# Varying a minibinder against a Leptospira STAS domain protein

The target was a STAS domain-containing protein from Leptospira, possibly one domain of it.

Target sequence: MSDKILVEEKGNTIRVRFMDQILDGNAPELREILADILEKNVQEIYLDLEKVVIVSSLGISRLLSFKNKADEKKMTVKIVNIQDKLKETLKKLMLDQFFGI

Starting minibinder: SAEEEKADDQEEMREMRGLIEKLEANKPALWKESMKRQGVPLAEAKENVQHLIDMFKDALQPLEEFYA

A model of the two together, with the target as the first chain:
């Protein structure tokens, strides 16, 4: 009920805003939204984690798979507005450079 | 459809298994990279790399149990 993912397409750019504090990879709409973005004709994708406090293991896995597929299509994916504590978690996992943090 | 969802899940499971196998096979290189990038001793580098591997195993486990 509380899972919201807002997608804004503007020119060659898509911004994906995760509105819940927990980015849970189990949400069915996450997979569909990410798959739809990969079929669009855009160059840059920003994953906006401003409101996100915790990302589950499946959530990270799905974002990583999405980034890999986007790279194959020459689309740039970056995380923006990440909170400090979550950023440190991704740094410990050596995923910071992968997501452009 | 349920068939499409199962196929999508199984593709993700294959991707996660492959990534886990690659990470486990390359642990010594990953430990060195962790030490270099994070400035940590070997024992901590091993913990960081194991945490990364365990994260993917945790993501994989519910899917494997659902389709077991």
């Amino acid at each position: 009920m509380s899972d919201k993912i807002l997608v804004e397409e503007k020119g060659n750019t898509i911004r994906v805003r995760f509105m819940d504090q927990i980015l849970d990879g189990n949400a069915p709409e996450l997979r569909e939204i990410l798959a739809d973005i990969l079929e669009k004709n855009v160059q840059e994708i920003y994953l906006d984690l401003e409101k996100v406090v915790i990302v589950s293991s499946l959530g990270i896995s799905r974002l990583l798979s999405f980034k890999n597929k986007a790279d194959e299509k020459k689309m740039t994916v970056k995380i923006v507005n990440i909170q400090d504590k979550l950023k440190e978690t991704l740094k410990k996992l050596m995923l910071d450079q992968f997501f452009g943090i | 459809s349920a068939e499409e969802e199962k196929a999508d899940d199984q593709e993700e499971m294959r991707e996660m298994r492959g990534l886990i196998e690659k990470l486990e096979a390359n642990k010594p290189a990953l430990w060195k990279e962790s030490m270099k990038r994070q400035g940590v001793p070997l024992a901590e580098a091993k913990e960081n790399v194991q945490h990364l591997i365990d994260m993917f195993k945790d993501a994989l486990q519910p899917l494997e149990e659902f389709y077991a």

All structures and effects on binding here are computed predictions, best read as informed guesses rather than measurements.

## Polar side chains along both helices

The first candidate carried Asn48Gln, in the binder's second helix, where Asn48 only grazed the target's Lys92. The predicted consequence for complex formation was a loss against the starting design, which remained the baseline. The variant could not be placed reliably on the target, so the cost of the longer amide went unexplained.

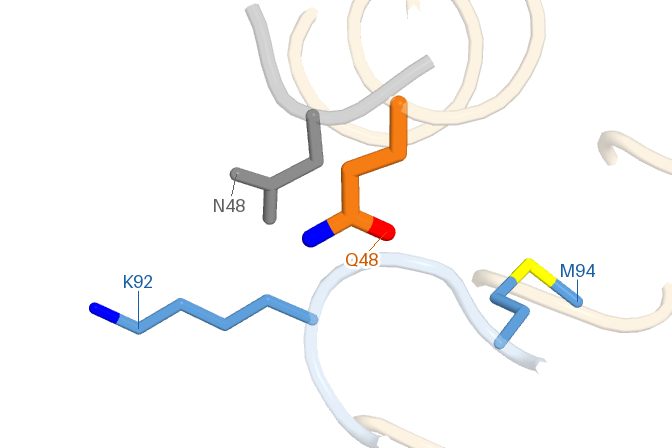
Asn48Gln near target Lys92 and Met94, with the old side chain in gray, the new one in orange and target residues in blue. Each close-up shows one of several predicted models, with close polar atoms joined by dashes; the discussion ignores those that don't recur across predictions.

Arg37Tyr, in helix 1, replaced an arginine that lay against the target's Gln97 and hydrogen-bonded to it. In predicted binding, the advantage went to the baseline. No dependable bound structure emerged, but a rigid, uncharged ring may be a poor substitute for arginine's flexible reach.

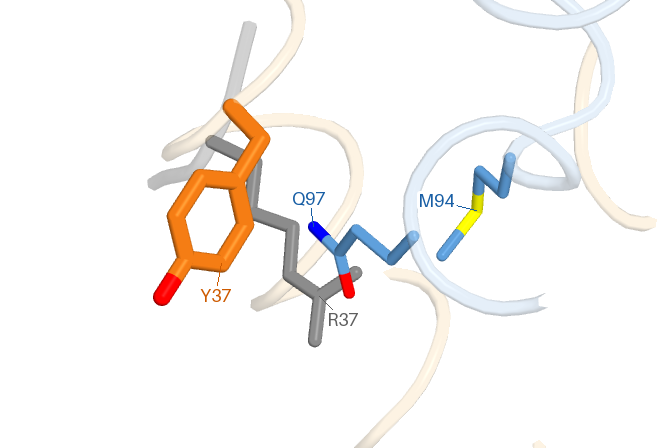
Arg37Tyr beside target Met94 and Gln97.

Next door, Gln38Arg changed a glutamine that hydrogen-bonded to the target's backbone at Lys91 and Lys92. The mutation was predicted to destabilize the complex. Its binding geometry was uncertain, though the starting interface may have depended on those backbone bonds.

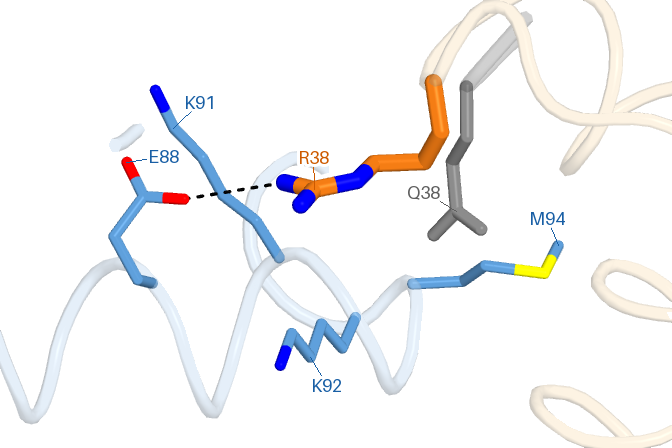
Gln38Arg with target Glu88, Lys91, Lys92 and Met94.

Asp58Thr altered a helix 2 residue that only brushed the target's Ser57. Computed binding deteriorated versus the baseline, and there was no trustworthy complex to inspect. Threonine branches close to the backbone and tends to suit helices poorly, which is one possible cause.

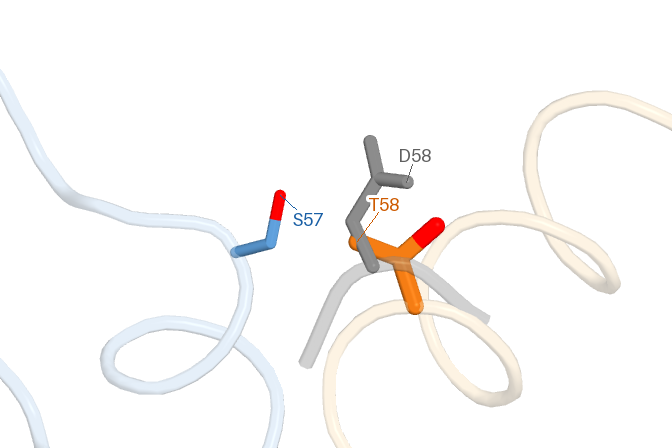
Asp58Thr near target Ser57.

Glu15Asp shortened a helix 1 side chain that hydrogen-bonded to the target's Ser65 and formed a salt bridge with its Lys69. This binder was expected to bind less avidly than the baseline. Its placement was unresolved, but the shorter acid may meet those partners less comfortably.

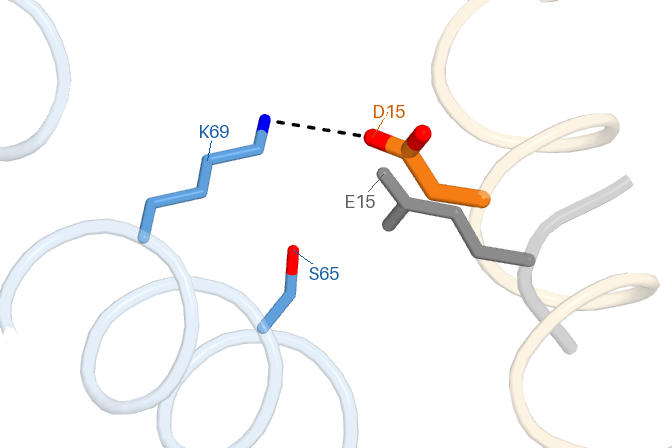
Glu15Asp facing target Ser65 and Lys69.

## The tail of helix 2 and the face of helix 1

Phe66Lys put a charge near the binder's C-terminus, where the phenylalanine had no consistent contact with the target. It left the design a stronger predicted binder and became the new baseline. The lysine found no steady partner either. Elsewhere, binder Leu52 gained packing against target Leu95, while binder Asp8 stopped packing against target Arg31. The benefit was probably indirect, perhaps because lysine suits an exposed site better than a greasy ring does.

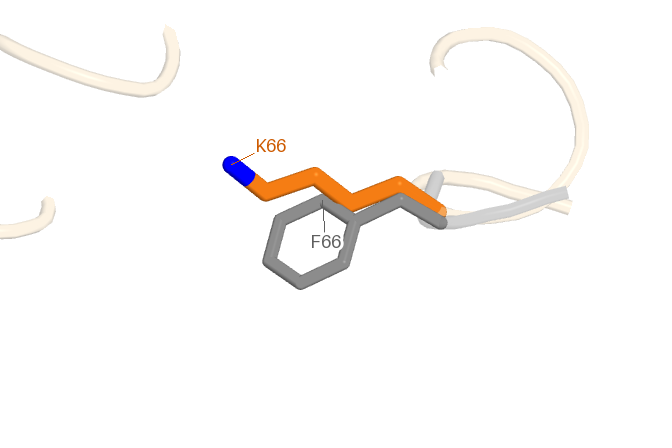
Phe66Lys, with no target residue near enough to be drawn.

Arg37Asn was tried on this baseline, in which the arginine rested against the target's Met94 and Gln97 and formed a salt bridge with its Asp96. The modelled effect on complex formation was a large loss, and no reliable bound arrangement was found. Asparagine, like tyrosine, lacks a long flexible chain ending in a positive charge, which suggests that this patch favors that combination.

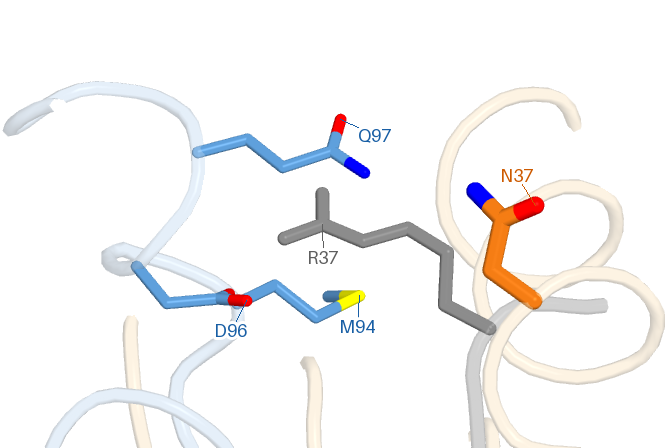
Arg37Asn laid onto the baseline's pose, with target Met94, Asp96 and Gln97.

Glu12Arg reversed the charge of a helix 1 residue that paired with the target's Arg31 and Arg62 and also leaned on the latter. The predicted advantage lay with the baseline, by a wide margin. The variant had no convincing docked position, plausibly because an arginine between target arginines would be repelled.

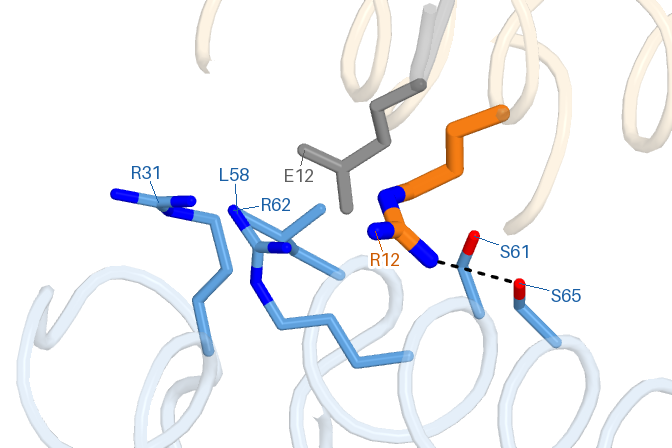
Glu12Arg among target Arg31, Leu58, Ser61, Arg62 and Ser65.

Ser34Asn enlarged a small helix 1 residue that sat against the target's Met94. The complex's computed stability was essentially unchanged, so serine stayed. Asparagine kept the Met94 contact and added a hydrogen bond to the backbone of target Lys92. Such a bond can gain little, since both partners must first give up water.

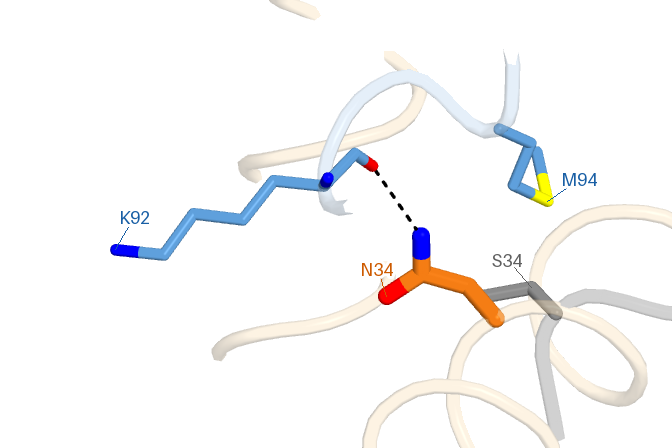
Ser34Asn beside target Lys92 and Met94.

Glu15Asp was then tested alongside Lys66, with the baseline's glutamate still engaging the target's Ser65 and Lys69. Predicted binding fell. The aspartate retained both the hydrogen bond and the salt bridge, so the contacts alone did not explain the drop. The shorter chain may have made them with poorer geometry.

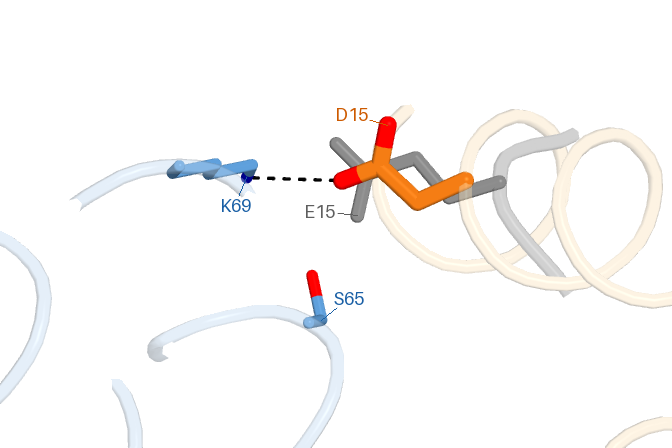
Glu15Asp with target Ser65 and Lys69.

Glu33Arg flipped a charge on helix 1, at a position that just skimmed the target's Met94 and Gln97. The candidate was expected to bind about as avidly as the baseline and was not kept. Arginine only grazed Met94, so the position was probably too peripheral for its charge to matter.

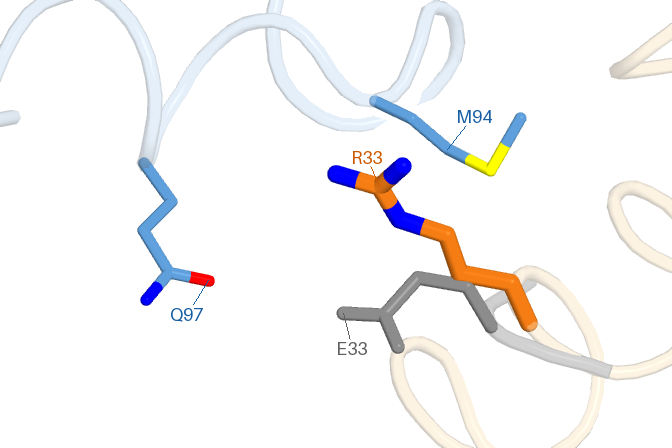
Glu33Arg near target Met94 and Gln97.

## Around the target's Leu58

Pro62Glu replaced a proline within helix 2 that made no lasting contact with the target. It produced a much stronger predicted binder, which became the baseline. Glutamate packed against target Leu58, although it also came near the like-charged Asp24. Proline lacks the backbone hydrogen that a helix needs, so removing it may have steadied this stretch.

Helix 1 shifted its contacts too. Binder Glu5 now packed against target Arg31, binder Asp8 formed a salt bridge with that arginine, and binder Asp9 switched from it to target Arg62. Binder Glu12 lost its bridge to Arg31 and its packing against Arg62. The gain could reflect a better helix, the new contacts or both.

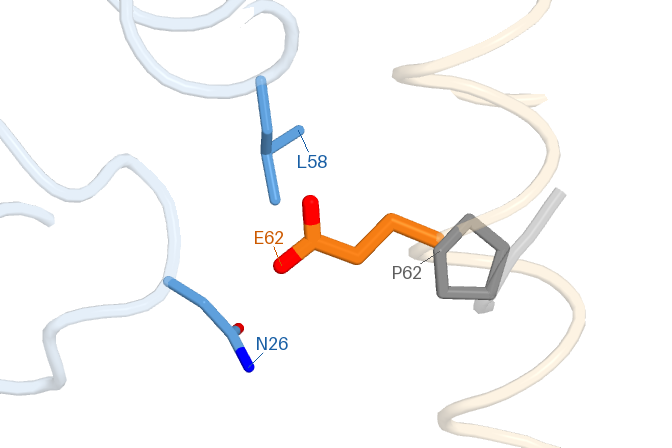
Pro62Glu beside target Asn26 and Leu58.

Leu63Val trimmed the neighboring residue, which also rested on the target's Leu58. In predicted binding it roughly tied with the baseline, and leucine stayed. Valine still reached Leu58, which may be all this position required. The binder's acidic residues rearranged around target Arg31 and Arg62, and its Glu33 lost packing against target Met94, with no evident net effect.

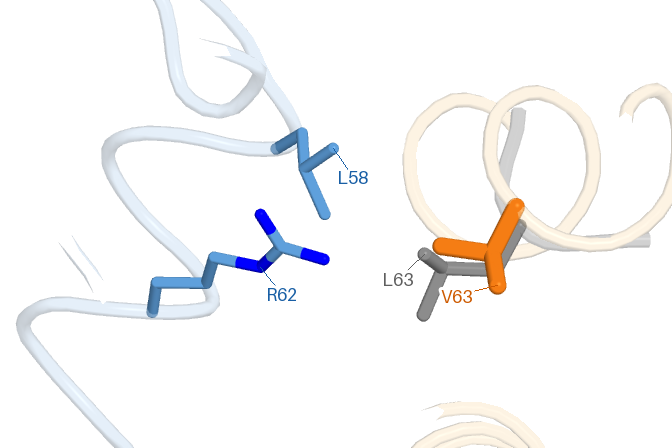
Leu63Val with target Leu58 and Arg62.

## Along helix 1

Ser34Asn was tried on the baseline that now held Glu62 and Lys66, with the serine still against the target's Met94. It was predicted to stabilize the complex and was carried forward. Asparagine again touched Met94 and bonded to the backbone of target Lys92, while binder His51 gained packing against target Leu93. The same local contacts had earlier brought no benefit, so their value seemed to depend on how the rest of the binder sat.

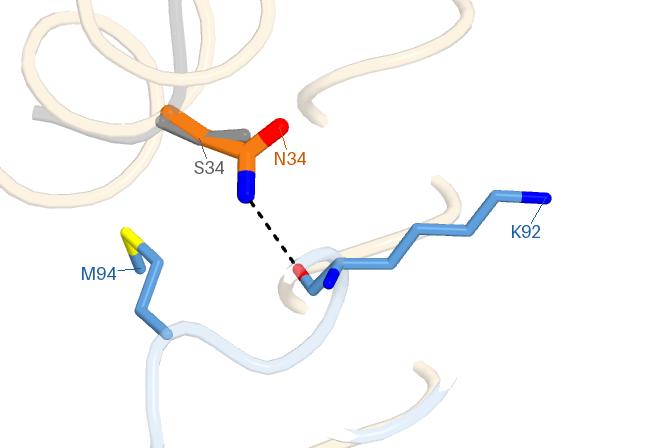
Ser34Asn with target Lys92 and Met94.

Glu15Tyr introduced an aromatic ring where the glutamate by now made only glancing contact with the target's Ser65. Modelled binding worsened relative to the baseline. Tyrosine lay against target Leu64 and hydrogen-bonded to target Asn68, so the new contacts offered no explanation. A side chain can touch more of the target and still fare worse.

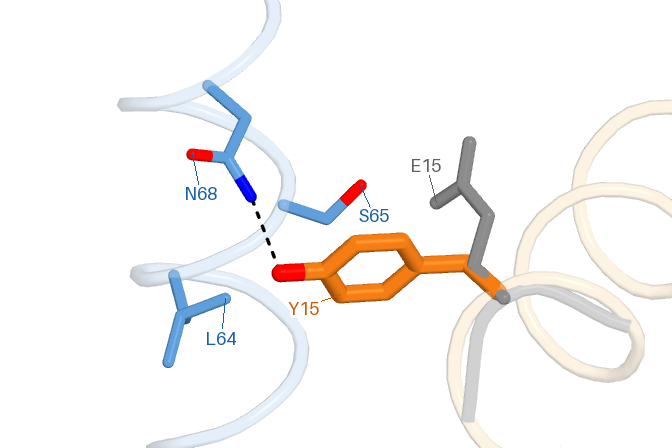
Glu15Tyr near target Leu64, Ser65 and Asn68.

Glu12Leu removed an acid that now hydrogen-bonded to the target's Ser61 and formed a salt bridge with its Arg62. The resulting binder was expected to bind more avidly, and it became the baseline. Leucine packed against Arg62, whose side chain has a hydrocarbon stem. Nearby, binder Asp8 gained packing against target Arg31, binder Glu11 paired with target Lys69, and binder Glu15 regained its bond to target Ser65. Together with Glu12Arg, this suggested that the position did not need a negative charge but tolerated a positive one poorly.

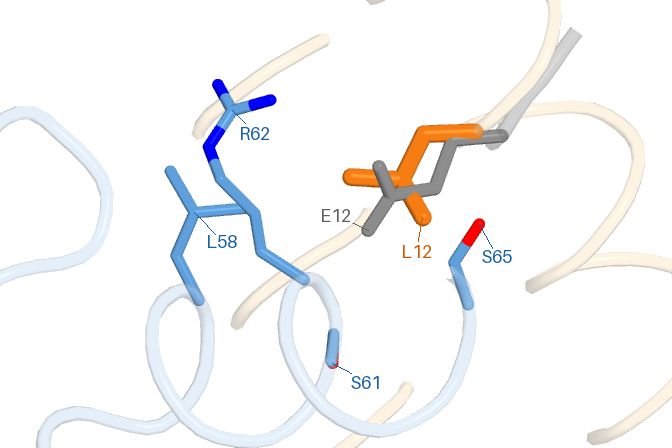
Glu12Leu among target Leu58, Ser61, Arg62 and Ser65.

Gln38Arg was revisited in this setting, where the glutamine bonded to the backbone of target Lys91 and lay against target Lys92. It left an about equally good predicted binder and was not adopted. Arginine packed against both lysines and formed a salt bridge with target Glu88, perhaps offsetting the lost backbone bond. The improved interface may have absorbed a swap that the starting design could not.

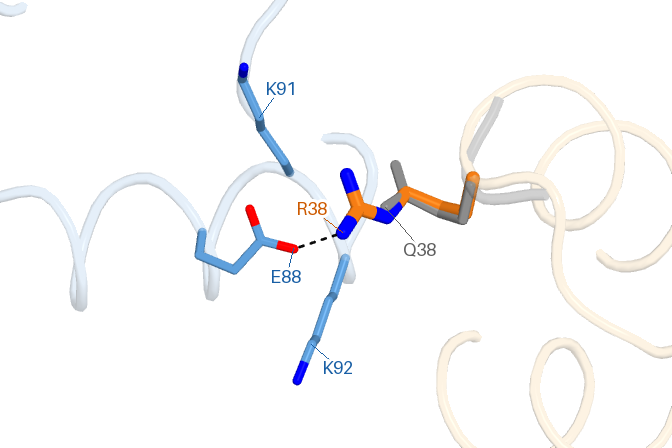
Gln38Arg beside target Glu88, Lys91 and Lys92.

## The middle of helix 2

Met55Gln placed a polar side chain of similar length where methionine nestled against the target's Ser57, Ile60 and Leu93. The computed result for complex formation was a loss. Glutamine hydrogen-bonded to Ser57 but gave up the packing, probably because an amide suits this largely hydrophobic patch poorly.

The effects spread. Target Met94 exchanged binder Leu30 and Glu33 for binder Val49 and Leu52, binder Phe56 picked up target Leu95, and binder Asn34 lost its bond to the target's backbone.

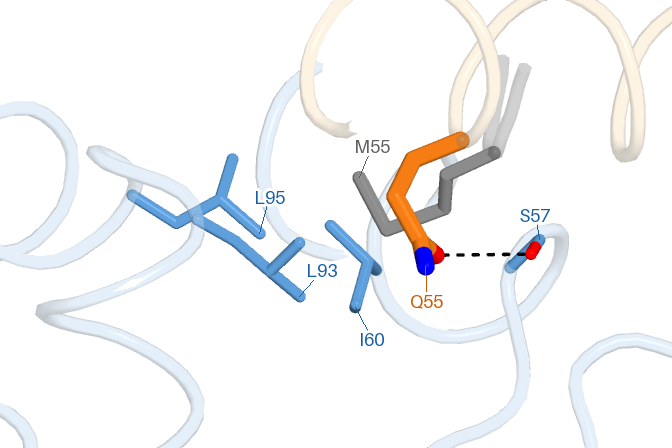
Met55Gln with target Ser57, Ile60, Leu93 and Leu95.

## The whole interface

The best design combined Glu12Leu, Ser34Asn, Pro62Glu and Phe66Lys. It ranked far above the start in predicted binding, with a confidently modelled interface.

Its sequence: SAEEEKADDQELMREMRGLIEKLEANKPALWKENMKRQGVPLAEAKENVQHLIDMFKDALQELEEKYA

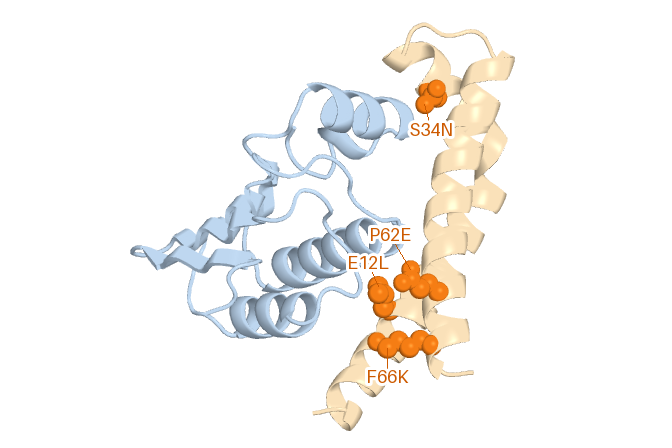
The whole complex, with the target in pale blue, the binder in pale orange and side chains that differ from the start as orange spheres.

Against this target, the predictions favored a hydrophobic face on helix 2. Binder Leu52, Met55, Phe56 and Ala59 covered the surface around target Leu58, Ile60, Leu64, Leu93 and Leu95, although only Met55 was varied. Further along, they preferred glutamate to proline at 62 and lysine to phenylalanine at 66, even though both ended up near like charges on the target. Leucine or valine served at 63.

On helix 1, they favored leucine at 12 against target Arg62, flanked by acids facing the target's Arg31, Arg62 and Lys69, and a full-length glutamate at 15. Around target Met94, they favored arginine at 37 within reach of target Asp96 and, once binder Glu62 was present, asparagine at 34 to bond with the target's backbone. Glutamine was the safer choice at 38.

The changes they disfavored were arginine at 12, aspartate or tyrosine at 15, tyrosine or asparagine at 37, glutamine at 48 or 55, and threonine at 58.